A tyrosine on a strand near the N terminus is the lone aromatic residue at the site studied here. The target is a RelE/StbE family mRNA interferase toxin from unclassified Candidatus Peregrinibacteria, and the binder is a nanobody. All structures and binding effects below are computed, not measured.

Target sequence: MYKIIYSENSVKDLRKIDKSIAQRIIKKILFFSEQKDIFKFSKPLKGFGNNKYRFRIGDYRVIFKVDGTGEVRILMILNIKHRKEIYNFSN

Starting nanobody: QVQLVESGGGLVQPRGSLRLSCAASGFSSSIFGMSWYRQAPGKEREMVSTIYFLIDLINYSDSVKGRFTISRDNAKNTVYLHMNSLKPEDTAVYYCNAELFGYSPWGQGTQVTVSS

The predicted pose of the binder on its target:
Amino acid sequence: MYKIIYSENSVKDLRKIDKSIAQRIIKKILFFSEQKDIFKFSKPLKGFGNNKYRFRIGDYRVIFKVDGTGEVRILMILNIKHRKEIYNFSN
Amino acid sequence: QVQLVESGGGLVQPRGSLRLSCAASGFSSSIFGMSWYRQAPGKEREMVSTIYFLIDLINYSDSVKGRFTISRDNAKNTVYLHMNSLKPEDTAVYYCNAELFGYSPWGQGTQVTVSS
Repeated sequence: MYKIIYSENSVKDLRKIDKSIAQRIIKKILFFSEQKDIFKFSKPLKGFGNNKYRFRIGDYRVIFKVDGTGEVRILMILNIKHRKEIYNFSN
Repeated sequence: QVQLVESGGGLVQPRGSLRLSCAASGFSSSIFGMSWYRQAPGKEREMVSTIYFLIDLINYSDSVKGRFTISRDNAKNTVYLHMNSLKPEDTAVYYCNAELFGYSPWGQGTQVTVSS
């Protein structure tokens, strides 16, 4: 089980998204965080090391990383972008 | 600096009730959400309930759905956990957690003990 932390950029991204869609995205992230193998639902993000991943949620992509230190595992949400925007992170 | 103060823990009989409080202070930015976690001896810390302020979303773990209620004082950065129908397996240290931008501070915890 993971503790979810939203970065400043991810919160800014959520504010730009329609409220009902943002709620669905957050509920799905919560569902993913409860899974035994979170990486079944993700792909590595090309272009910036191997420590960043993405979830697919409808037309949106959730960029995240995992930190294994401390009392709980950390699921850090870095960005939440429409799939058309994700190509800027693939370089 | 952000500080979280939990209160309301104690010893309670099975099927009893408790109300936990978590007050957040000392922050300079908006809190995105607040959560309750718990940790029983020998177990991992687990989510109990989360309230996300900006998008009006409340979530509960399956183990507490229908028994626990999270609420917020709209005038303050204070959340409550109303715990009803308590069971011995609810015995744990309950931690408050605030969700800020890239930072998620914890309170020191409050003990809840449900006697058998």

Numbering runs sequentially along each chain, not by an antibody scheme. Each variant mutates the best nanobody so far, called the reference.

## Variant 1

Problem: The starting nanobody has no reliable pose, so its contacts are unknown. What is the predicted effect of I55Q in CDR2 with N97Q and G102Q in CDR3?

Solution: Negative. The pose stays uncertain, leaving no contacts to explain why.

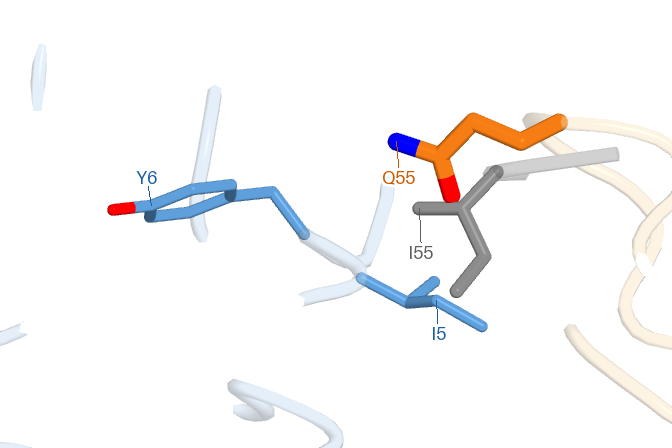
I55Q is shown near target I5 and Y6, with the old side chain gray (overlaid on the new pose), the new one orange and target residues blue. Here and below, any dashes link polar atoms that lie close in one sampled model; only those that persist from model to model count as bonds in the text.

## Variant 2

Problem: Would L54G and I55E in CDR2, plus S104G in CDR3, strengthen the grip?

Solution: No, the predicted grip weakens. Without a dependable pose, the cause is unknown.

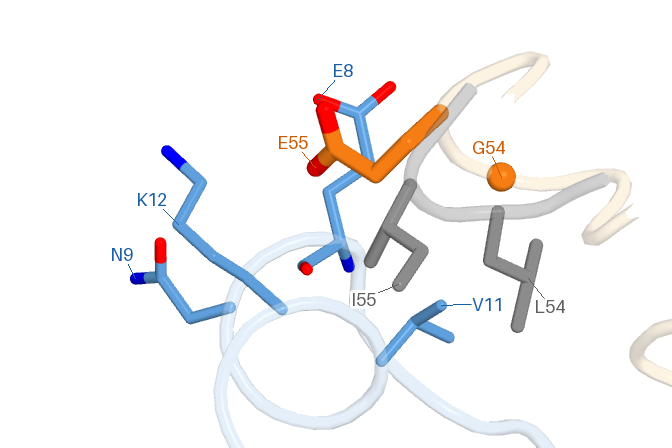
L54G and I55E are overlaid on the new pose near target E8, N9, V11 and K12.

## Variant 3

Problem: Were the binder to carry G102Y alone, how would it fare?

Solution: Worse than the reference, by prediction, and its placement remains unresolved.

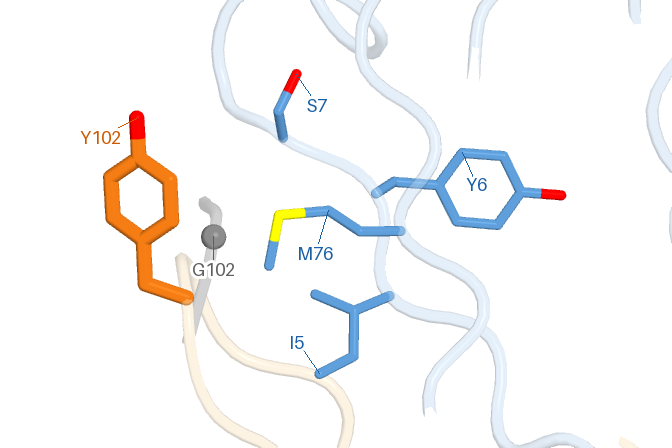
G102Y appears with target I5, Y6, S7 and M76.

## Variant 4

Problem: How would you describe the impact of D56T and L57D in CDR2 with F101Y in CDR3?

Solution: Most likely negative. Again no trustworthy pose emerges, and the start remains the reference.

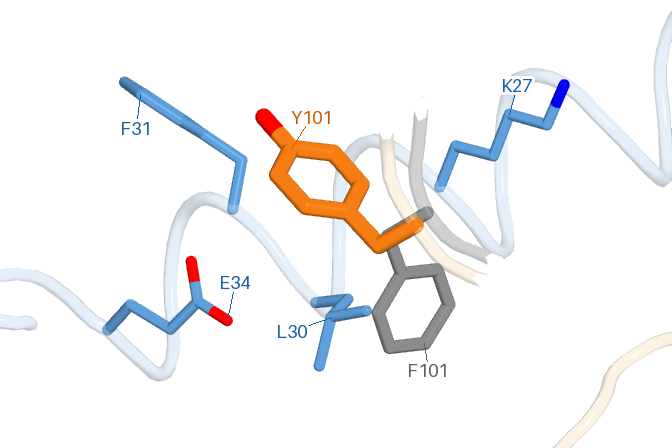
F101Y is overlaid on the new pose near target K27, L30, F31 and E34.

## Variant 5

Problem: Suppose you introduce L54E, replacing a CDR2 leucine whose partners are unknown. What happens to binding?

Solution: Predicted binding increases, and this becomes the reference. A defined pose appears, with E54 forming a salt bridge to target R15. Pairing with this helix arginine probably helps fix the loop in a way leucine cannot.

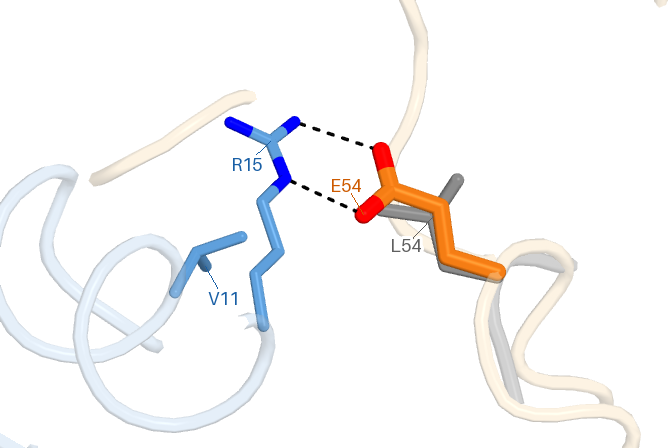
L54E appears with target V11 and R15.

## Variant 6

Problem: F101 in CDR3 rests against target E8 and V11. Is F101G an improvement?

Solution: Yes, a predicted improvement, and it is kept. G101 only grazes the target, but binder S30 gains a hydrogen bond to target R15, and binder E54 and E99 settle against target R15 and Y6 respectively. Binder Y52 loses contact with target Y6. Removing the ring may let neighboring residues seat better.

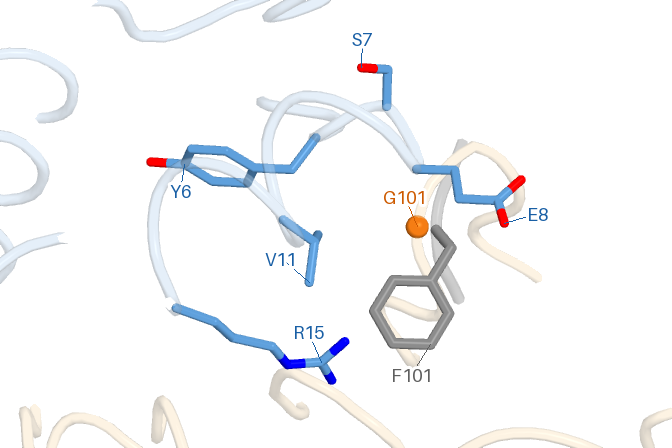
F101G appears with target Y6, E8, V11 and R15.

## Variant 7

Problem: S29 and G33 in CDR1 have no steady partners, while I55 touches target I26 and makes a backbone hydrogen bond to target Q23. What is the effect of S29K, G33Y and I55Y together?

Solution: Positive, by prediction, and all three carry forward. Y33 lies against target Y6 and hydrogen bonds to target K3 and the I4 backbone. Y55 keeps the Q23 bond and covers target K19, A22 and I26, though binder D56 loses its backbone bond to Q23. K29 just brushes target E8. The tyrosines plausibly fill unused surface, but the credit cannot be divided.

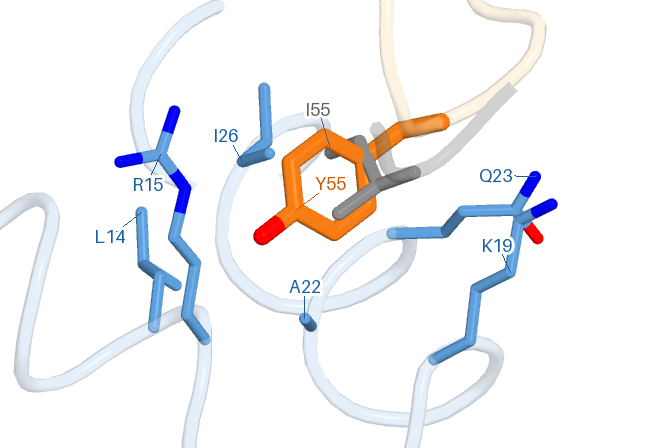
I55Y appears with target K19, A22, Q23 and I26.

## Variant 8

Problem: G102 now shares a backbone-to-backbone hydrogen bond with target Y6. Would G102Y strengthen binding in this setting?

Solution: No, predicted binding weakens sharply. Y102 loses the bond and merely skims target Y6 and E8. Glycine probably allows a close approach to the strand that a bulky residue prevents.

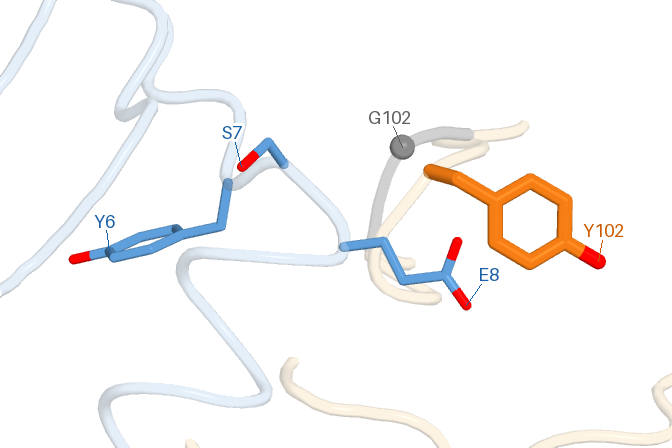
G102Y appears with target Y6, S7 and E8.

## Variant 9

Problem: G101 lightly touches target Y6, S7, E8 and V11. How would a binder carrying G101L fare?

Solution: Likely far worse than the reference. Leucine contacts target E8 and V11, as phenylalanine does, and binder S30 loses its bond to target R15. Bulk here seems to disturb the wider fit despite adding local contact.

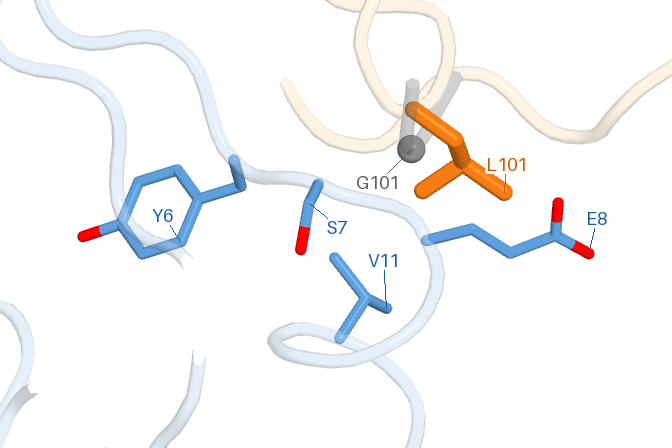
G101L appears with target Y6, S7, E8 and V11.

## Variant 10

Problem: Y52 in CDR2 leans on target I26 and L30. How would you describe the impact of Y52L?

Solution: Strongly negative, as modelled. L52 reaches only I26, and hydrogen bonds vanish between binder S30 and target R15 and between binder E99 and the target Y6 backbone. The ring probably spans this hydrophobic helix face and steadies the other loops.

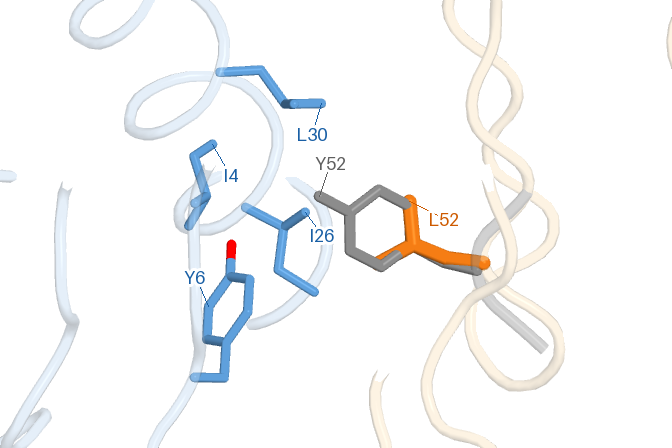
Y52L appears with target I4, Y6, I26 and L30.

## Variant 11

Problem: L57 contacts target Q23, I26 and K27, L100 has no steady partner, and G102 bonds to target Y6. What happens with L57I, L100A and G102Y?

Solution: Predicted binding drops steeply. I57 keeps the same partners and A100 still has none, while Y102 loses the backbone bond and only grazes target I5. Binder S30 releases target R15, and new packing by binder Y33, R45 and Y52 does not compensate. G102Y, harmful alone, is the likeliest cause.

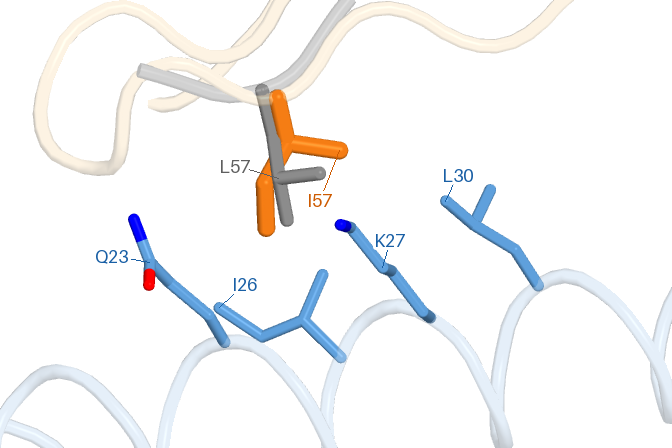
L57I appears with target Q23, I26, K27 and L30.

## Variant 12

Problem: K29 brushes target E8, Y33 holds target K3, I4 and Y6, and L57 lies along the target helix. Is combining K29F, Y33P and L57I an improvement?

Solution: No, it is a large predicted step backward, and the pose becomes uncertain. Proline removes the tyrosine's ring and hydroxyl and may distort CDR1, but no mutation is isolated here.

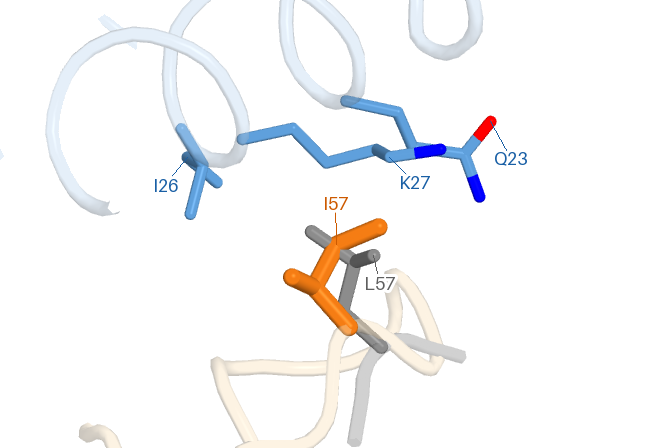
L57I appears with target Q23, I26 and K27.

## Variant 13

Problem: E99 in CDR3 lies against target I5 and Y6 and hydrogen bonds to the Y6 backbone. What is the effect of E99I?

Solution: Very negative, by prediction. I99 retains only the I5 contact, and binder Y33 loses its bond to target K3. A hydrocarbon side chain cannot accept a hydrogen bond, which probably loosens the hold on the strand.

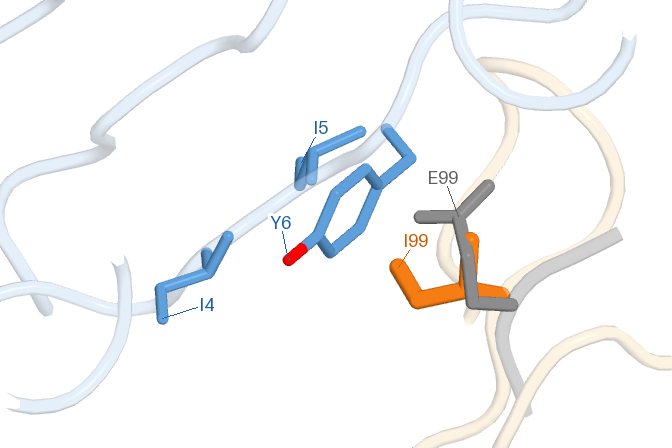
E99I appears with target I4, I5 and Y6.

## Variant 14

Problem: S30 in CDR1 hydrogen bonds to target R15. Would S30N tighten the grip?

Solution: No, predicted binding stays roughly level, and the reference stands. N30 scarcely reaches R15, suggesting that the serine's bond contributes little.

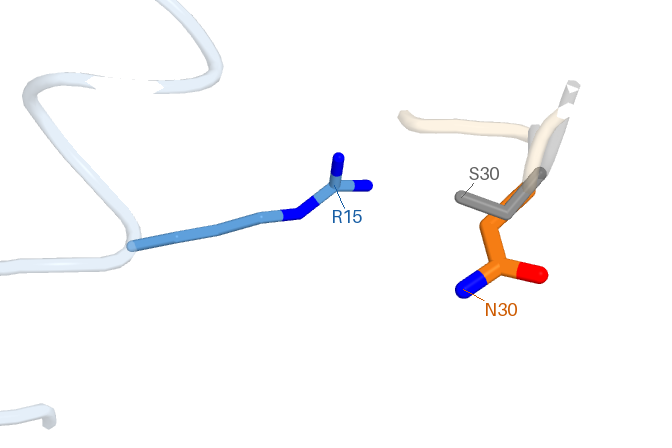
S30N appears with target R15.

## Variant 15

Problem: Given E99's contacts with target I5 and Y6, how would E99V fare?

Solution: Likely worse than the reference. Valine only skims the target strand from K3 to Y6, and binder Y33 again loses its K3 bond. This also points to the missing carboxylate, though the contacts do not explain why valine costs less than isoleucine.

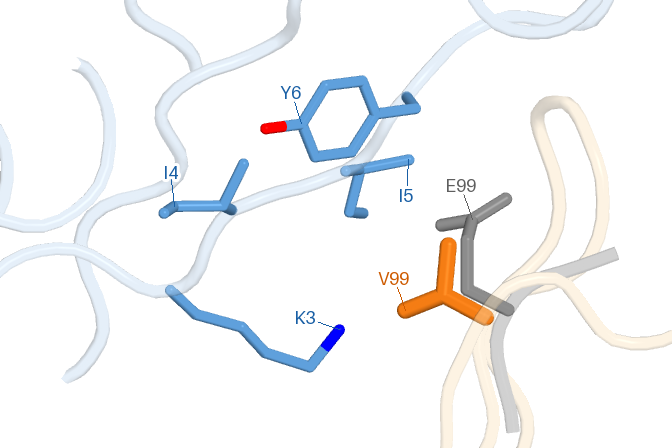
E99V appears with target K3, I4, I5 and Y6.

## Variant 16

Problem: F32 in CDR1 nestles among target Y6, V11 and L14. What impact would you expect from F32D?

Solution: Severely negative, most likely, with no reliable pose remaining. Aspartate removes the ring and would put a charge against a hydrophobic patch, where shedding water is costly.

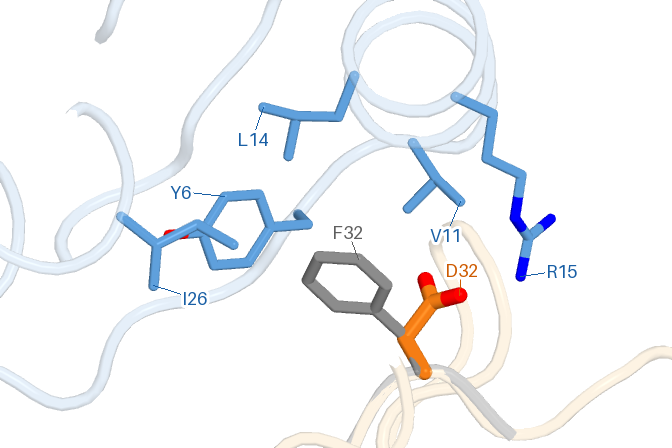
F32D is overlaid on the earlier pose near target Y6, V11 and L14.

## Variant 17

Problem: K29 makes glancing contact with target E8. If you introduce K29R, what happens?

Solution: Predicted binding stays put, so lysine remains. R29 forms a salt bridge with E8, while binder S30 loses its bond to target R15. The changes may offset, or both may matter little.

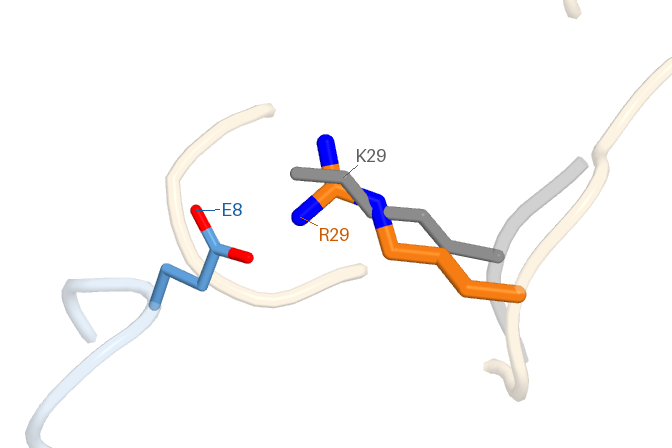
K29R appears with target E8.

## Variant 18

Problem: Y33 rests on target Y6 and bonds to target K3 and the I4 backbone. Does Y33I improve on the reference?

Solution: No, it is a predicted step backward. I33 keeps the Y6 contact but neither hydrogen bond, and binder E99 slips off target I5. Hydrophobic contact alone apparently cannot replace tyrosine's reach and hydroxyl.

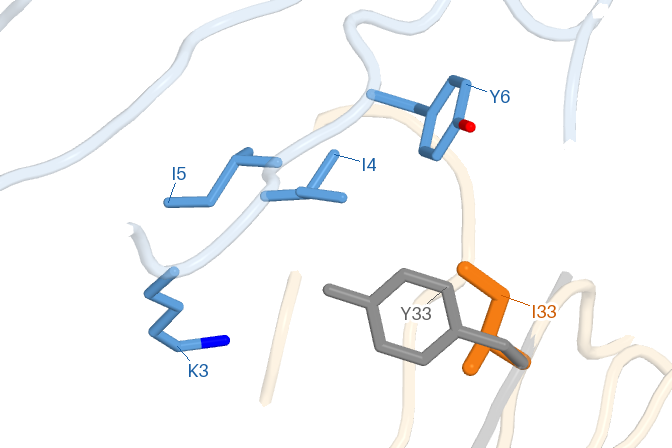
Y33I appears with target K3, I4, I5 and Y6.

## What the target wants

The best design is variant 7, carrying S29K, G33Y, L54E, I55Y and F101G. It has a confidently modelled interface and is predicted to bind far better than the start.

Final nanobody: QVQLVESGGGLVQPRGSLRLSCAASGFSKSIFYMSWYRQAPGKEREMVSTIYFEYDLINYSDSVKGRFTISRDNAKNTVYLHMNSLKPEDTAVYYCNAELGGYSPWGQGTQVTVSS

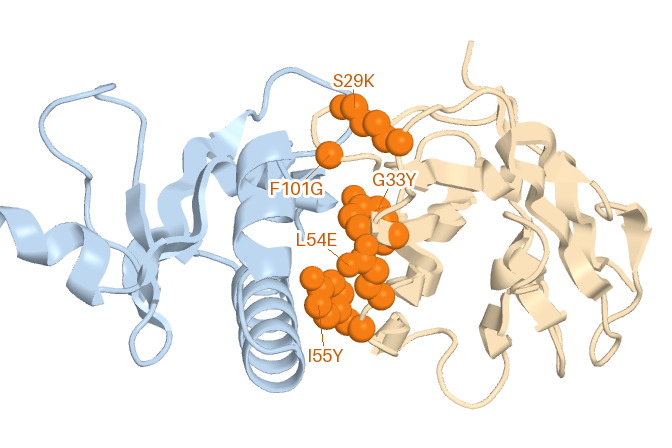
The final complex shows the target in pale blue and the binder in pale orange, with mutated side chains as orange spheres.

Along the target strand from K3 to Y6, the predictions favor hydrogen bonding from the binder: tyrosine at 33, glutamate at 99 and the backbone of glycine at 102. They favor aromatic rings on the hydrophobic patches, with F32 against target Y6, V11 and L14, and Y52 against target I26 and L30. Glutamate at 54 suits target R15. Y55 also covers the helix, though its contribution is never tested alone.

Keep binder positions 101 and 102 as glycine, and avoid aspartate at 32 or aliphatic replacements at 33, 52 and 99. Positions 29 and 30 tolerate the conservative changes tried, and an extra salt bridge from 29 brings no predicted gain.